The target is the FZ domain of Frizzled-2 from Caenorhabditis elegans.

Target sequence: GKRQKCEQITIPLCKGIGYNMTSFPNSYGHEKQEEAGLEVHQFYPLVEVGCFQHLKFFLCTMYTPICQENYDKPILPCMELCVEARSKCSPIMAKYGFRWPETLSCEALPKMSDQMSTGNICAAP

Starting minibinder sequence: DERKKRVLKRIEKVAGEKLKSEKQRKIFMGLFDRFYDKYSSYFSEEKLFLLGKLILDMFIKMLQ

Backbone model:
Amino acid sequence: GKRQKCEQITIPLCKGIGYNMTSFPNSYGHEKQEEAGLEVHQFYPLVEVGCFQHLKFFLCTMYTPICQENYDKPILPCMELCVEARSKCSPIMAKYGFRWPETLSCEALPKMSDQMSTGNICAAP
Amino acid sequence: DERKKRVLKRIEKVAGEKLKSEKQRKIFMGLFDRFYDKYSSYFSEEKLFLLGKLILDMFIKMLQ
Repeated sequence: GKRQKCEQITIPLCKGIGYNMTSFPNSYGHEKQEEAGLEVHQFYPLVEVGCFQHLKFFLCTMYTPICQENYDKPILPCMELCVEARSKCSPIMAKYGFRWPETLSCEALPKMSDQMSTGNICAAP
Repeated sequence: DERKKRVLKRIEKVAGEKLKSEKQRKIFMGLFDRFYDKYSSYFSEEKLFLLGKLILDMFIKMLQ
């Protein structure tokens, strides 16, 4: 397939989280980083609540996945990180009538436990 | 900062239209004030207003 071209993260929420390079389109079909930025910043109230210390990292790796030029696909968060985020934040979200969104579904994410056997790298904080 | 005053005034009007509780409006405006302080240098005035409306919509969902 076509080699992914990495670009620098410009979304303010996602600066200073441990990586600086991402690629588009992302798994949500956003063509430009600005589109992803609008969607991810909507979660600012949840980030501010502090239900999970790595929620920002999780959200950012979903919307601005890690790009490494010598790796041929975007690096998504590990399923285990997603499950922990959902477990810790869903009760607060449900209290306010908001379900864990399908856009943050954990089921398609690579498992950290399978990295050695599959060769698929995923992100963890 | 005159830009902050303009943006907050615009958002406060929208918050007043959507949030009927004075307590909820005060909580939201404090949240957005902190958002502005953290991120305003990265966005145009119009983008900050758009983001304020989007954050308000999420805030309302979190309070229901």

All structures and effects described here come from computational prediction, and none has been tested in the laboratory.

## Mutant 1: F35M and K38F

F35M and K38F, both in binder helix 2, are predicted to be very harmful. In the starting design, F35 rests against target H41 and Y44, and K38 forms a salt bridge with target E48. The mutant has no reliably modelled pose. Losing the ring at 35 or the charge at 38 could matter, but their effects cannot be separated. The starting design remains the running best.

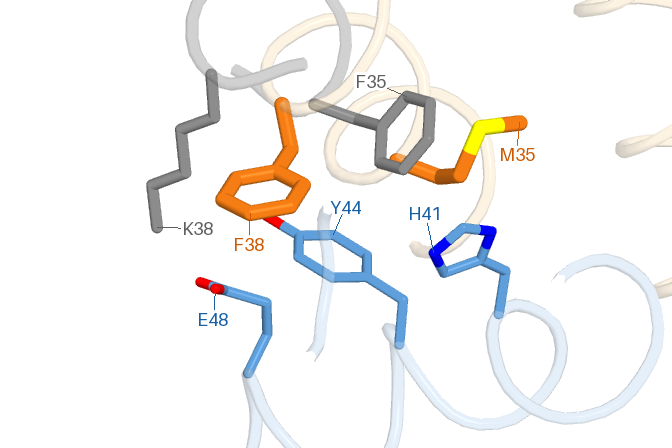
F35M and K38F with target H41, Y44 and E48, showing old side chains in gray, new ones in orange and target residues in blue. Only one of the repeated predictions is pictured each time, with dashes for its possible hydrogen bonds; only those that persist from model to model count as bonds in the text.

## Mutant 2: G30S and K38E

G30S and K38E, in helix 2, are predicted to improve binding. Binder position 30 makes no consistent target contact in either form. Position 38 trades its salt bridge for a hydrogen bond to target Y44, leaving its negative charge near target E48. The salt bridge therefore seems dispensable, though either substitution could account for the gain. Both are carried forward.

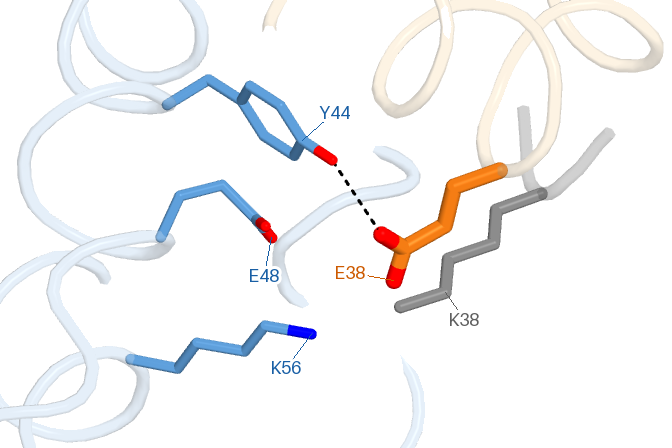
K38E with target Y44, E48 and K56.

## Mutant 3: L50F

L50F, in helix 3, is predicted to be harmless but brings no gain. Leucine only grazes target L38, whereas the larger phenylalanine packs against it. Binder L54 also reaches that residue, and binder R34 gains a backbone hydrogen bond to target Y44. The added contacts evidently count for little, and L50 stays.

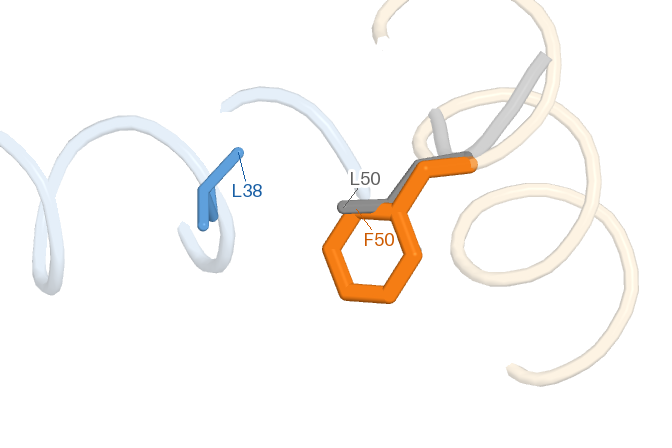
L50F beside target L38.

## Mutant 4: F43N and L63F

With the loop substitutions F43N and L63F, the binder is far less likely to bind, by the model. In the running best, binder F43 lies on target P12 and binder L63 on target F98. The mutant cannot be placed with confidence. Polar asparagine may cover the proline poorly, or the ring at 63 may fit badly. Neither is kept.

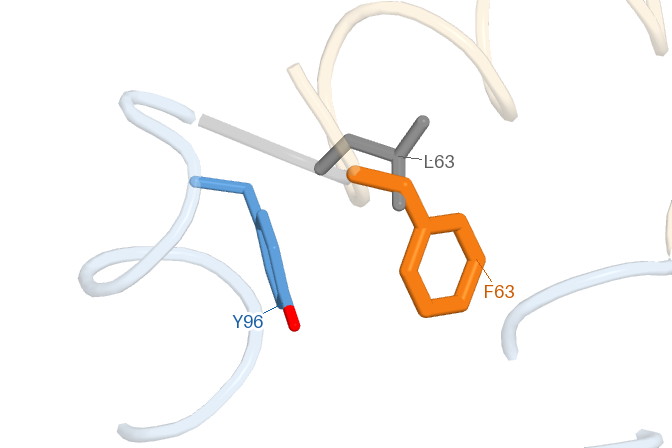
L63F near target Y96, with the old binder laid onto the new pose.

## Mutant 5: L31I and I55N

The predicted effect of L31I in helix 2 and I55N in helix 3 is negative. Binder position 31 keeps target P45 and E48 but loses Y44. Position 55 still meets target P45 and adds Q42. Placing an amide against the nonpolar proline may cost more than the new contact returns, although the pair leaves the cause open. The running best is unchanged.

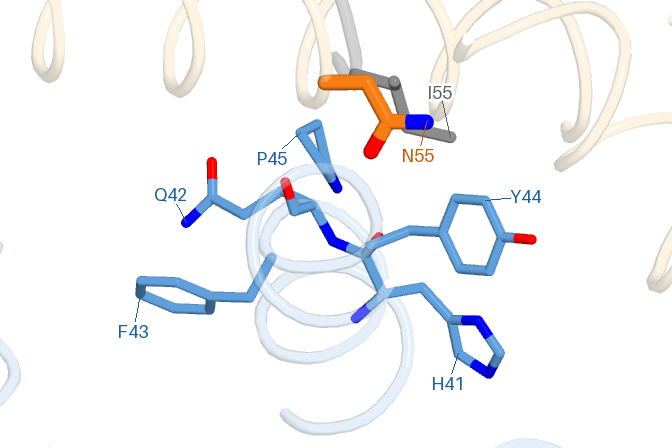
I55N with target H41, Q42, F43, Y44 and P45.

## Mutant 6: L63Y and Q64L

L63Y and Q64L, at the binder's C-terminus, are predicted to weaken binding. Position 63 moves from target F98 to G97. Position 64, previously in faint contact, now packs against target R99 and forms a backbone hydrogen bond with G97. These gains may not repay the lost packing on F98, or that of binder L31 on target E48 and binder L51 on target L38. Both substitutions are dropped.

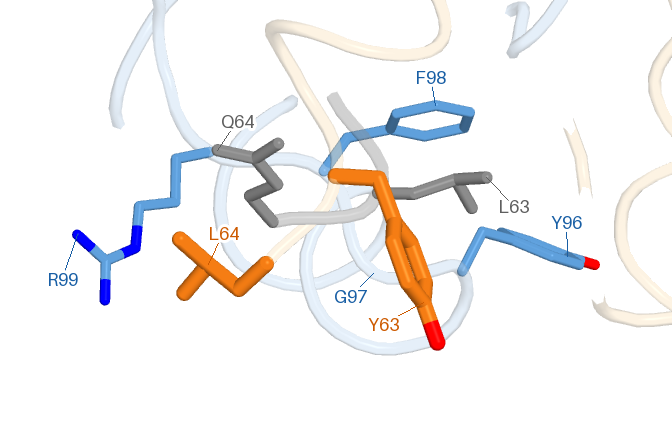
L63Y and Q64L with target Y96, G97, F98 and R99.

## Mutant 7: S21D

S21D, in a binder loop, leaves predicted binding about the same. Neither serine nor aspartate holds a contact with the target, which probably explains the tolerance. Contacts elsewhere rearrange without net benefit: target F98, for example, meets binder K61 instead of M62 and L63. The running best keeps S21.

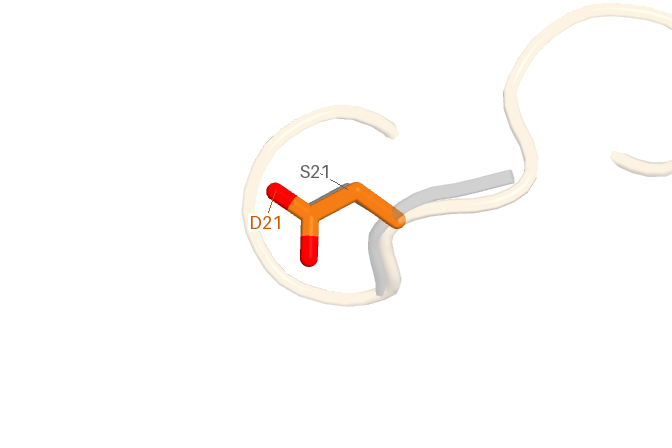
S21D, with the old binder laid onto the new pose and no target residue close enough to draw.

## Mutant 8: Y42D and M58Q

Y42D in helix 2 and M58Q in helix 3 are predicted to strengthen binding greatly. Both positions become more polar yet keep their partners, target P12 for position 42 and target Q42 and F43 for position 58. Elsewhere, binder R34 gains packing on target Y44, and binder M62 exchanges target L46 for P101. These modest shifts do not clearly explain so large a gain. The pair joins the running best.

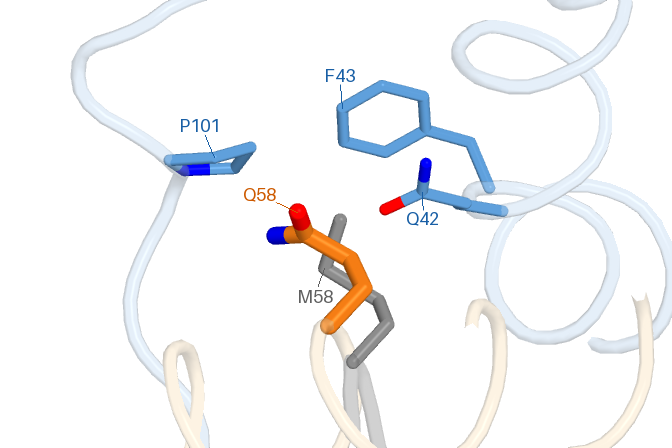
M58Q with target Q42, F43 and P101.

## Mutant 9: L31I and Q58M

Combining L31I with the reversion Q58M is predicted to impair binding. Binder position 31 stays on target P45 and swaps E48 for Y44, while binder R34 loses its packing on Y44. Methionine at 58 meets target Q42 and F43 just as glutamine does. The contacts single out neither substitution, and neither is kept.

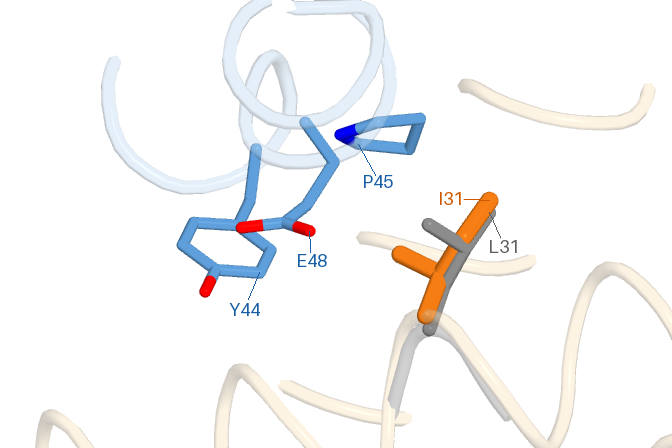
L31I with target Y44, P45 and E48.

## Mutant 10: L31I, L51R and I55M

L31I, together with L51R and I55M in helix 3, is predicted to be slightly helpful. Binder I31 again swaps target E48 for Y44, and R51 largely gives up leucine's contact with target L38. The longer, flexible M55 keeps target Q42 and P45 and also reaches Y44. That wider nonpolar coverage may offset the loss at 51, but the credit belongs to the group. All three are carried forward.

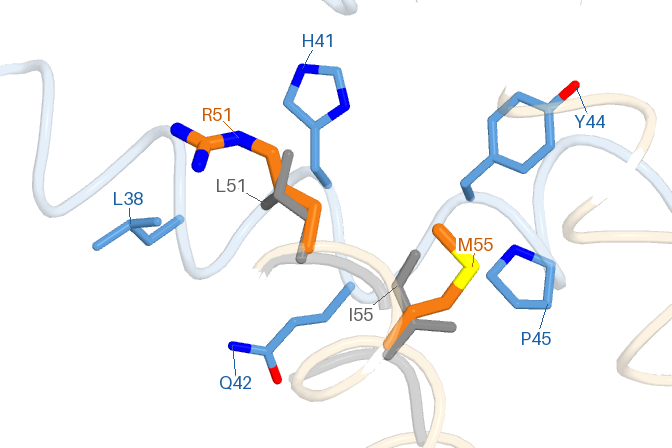
I55M and L51R with target L38, H41, Q42, Y44 and P45.

## Mutant 11: Q24L

Q24L, in helix 2, is predicted to improve binding. Glutamine has no lasting target contact, whereas leucine packs against target F98. Binder L50 also settles onto target L38. This lone substitution can take the credit, plausibly because leucine gives the aromatic ring a hydrophobic partner. The mutant becomes the running best.

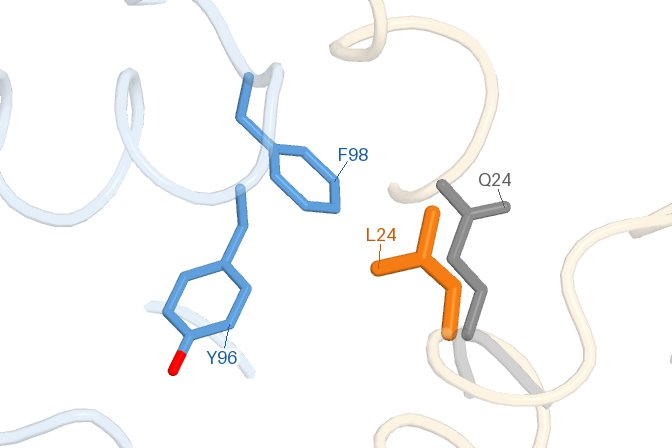
Q24L with target Y96 and F98.

## Mutant 12: D42I and M62W

For D42I in helix 2 and M62W in helix 3, the predicted effect is strongly negative. In the running best, D42 touches target P12, while M62 fits against target F43 and P101 and shares a backbone hydrogen bond with R99. Tryptophan may be too bulky there, but no dependable pose emerges and D42I may contribute. Both are discarded.

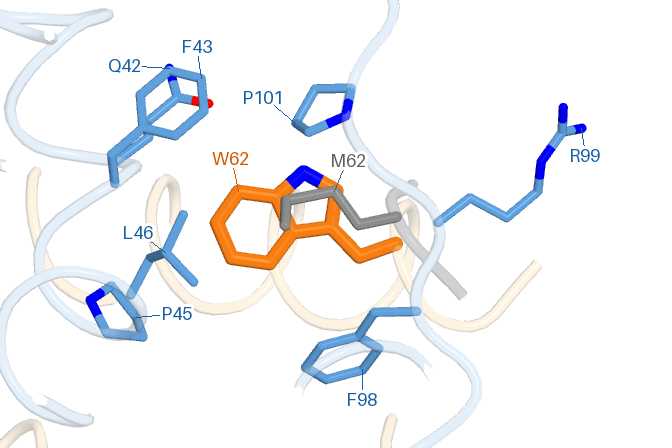
M62W with target Q42, F43, P45, L46, F98, R99 and P101.

## Mutant 13: K23Y, F59W and M62Q

K23Y in helix 2, with F59W and M62Q in helix 3, is predicted to weaken binding sharply. Beforehand, binder K23 lies against target Y96, F59 against target P45 and F98, and M62 against target F43 and P101. Extra bulk at 59 or polarity at 62 could disturb this hydrophobic cluster, though the mutant's placement is too uncertain to tell. The running best stands.

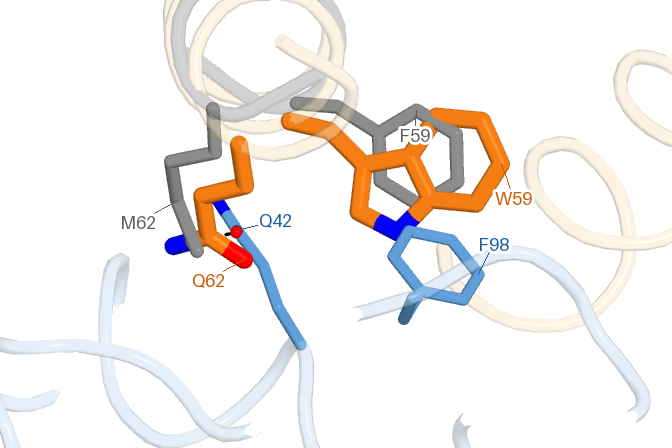
M62Q and F59W near target Q42 and F98, with the old binder laid onto the new pose.

## Mutant 14: K20S and Q58M

The loop substitution K20S and the reversion Q58M are predicted to be neutral together. Binder position 20 has no stable target contact before or after, and position 58 keeps target Q42 and F43. Unless K20S hides a loss, glutamine at 58 seems inessential in this background. Neither substitution is adopted.

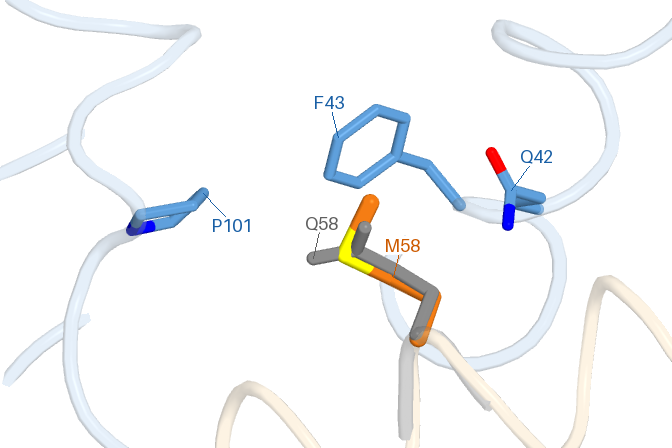
Q58M with target Q42, F43 and P101.

## Mutant 15: L50Q and L54H

L50Q and L54H, in helix 3, make the design much less likely to bind, by the model. Both leucines cover target L38, and L54 also meets target Q42. Q50 loses its hold and H54 only brushes L38. The binder shifts, taking its I31 and F35 off target Y44. This suggests that hydrophobic cover over L38 helps set the pose. The leucines stay.

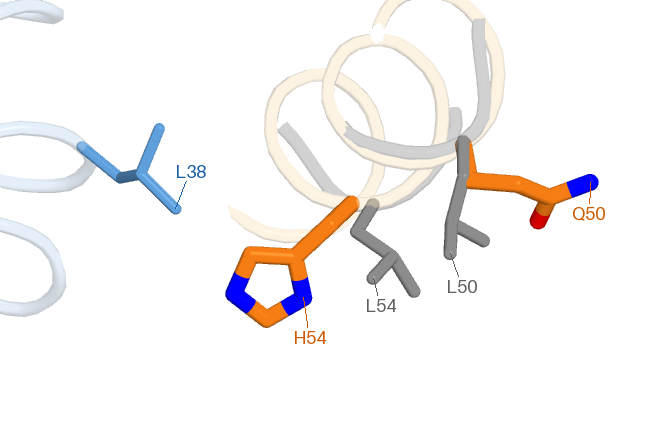
L54H and L50Q near target L38, with the old binder laid onto the new pose.

## Mutant 16: F43S, M55V and K61Y

F43S in a loop, with M55V and K61Y in helix 3, is predicted to impair binding severely. Serine loses the ring's contacts with target P12 and H41. Valine gives up target Q42, Y44 and P45 and merely skims L38 and H41. Position 61 hardly reaches target R99 either way. The pose shifts here too, plausibly because the smaller side chains at 43 and 55 no longer support it. None is kept.

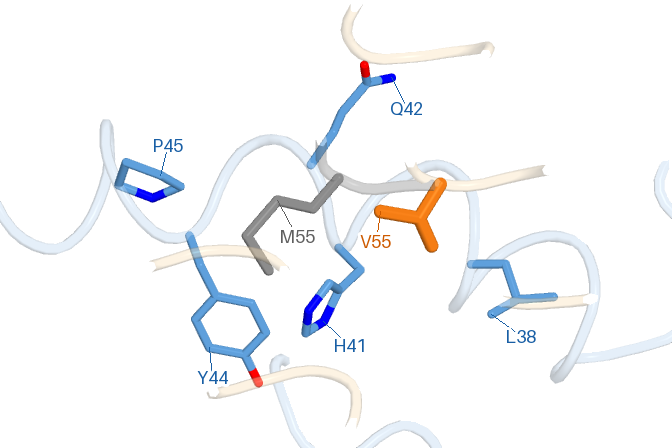
M55V with target L38, H41, Q42, Y44 and P45.

## The resulting design

Mutant 11 is the best overall and is predicted to bind far better than the starting design. It carries Q24L, G30S, L31I, K38E, Y42D, L51R, I55M and M58Q.

Final sequence: DERKKRVLKRIEKVAGEKLKSEKLRKIFMSIFDRFYDEYSSDFSEEKLFLRGKLMLDQFIKMLQ

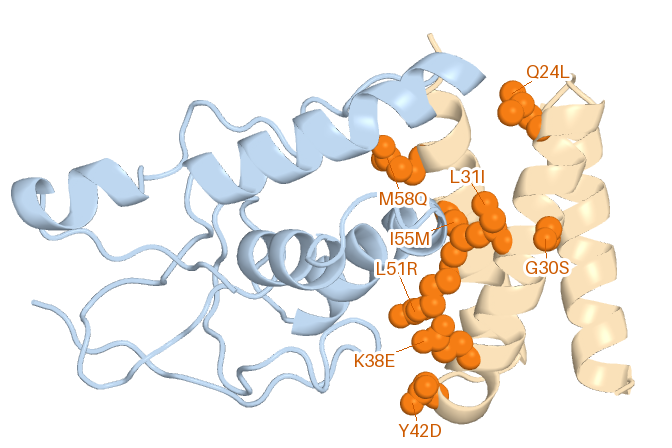
The final complex, with the target in pale blue, the binder in pale orange and side chains that differ from the start as orange spheres.

## What the target wants from a binder

The predictions favor broad hydrophobic coverage of the target helix spanning L38 to E48 and its neighbouring loops. Binder positions 31, 35, 39 and 55 surround target Y44, with aromatic rings at 35 and 39 and nonpolar chains at 31 and 55. A ring at binder 43 covers target P12 and H41, and hydrophobic residues at 50 and 54 cover target L38, with leucine or phenylalanine acceptable at 50. Binder L24, F59 and L63 gather around target F98, while flexible M62 fits against target F43 and P101. Leucine at 24 has the most direct support, as most other preferences are inferred from combined substitutions.

Polar residues suit binder positions 38, 42 and 58, although methionine can also serve at 58. Binder R34 supplies a salt bridge to target E48, and a second from position 38 appears unnecessary. The predictions disfavor combinations that put small or polar residues at binder 43 or 55, make both 50 and 54 polar, or introduce larger aromatic residues at 59, 62 or 63.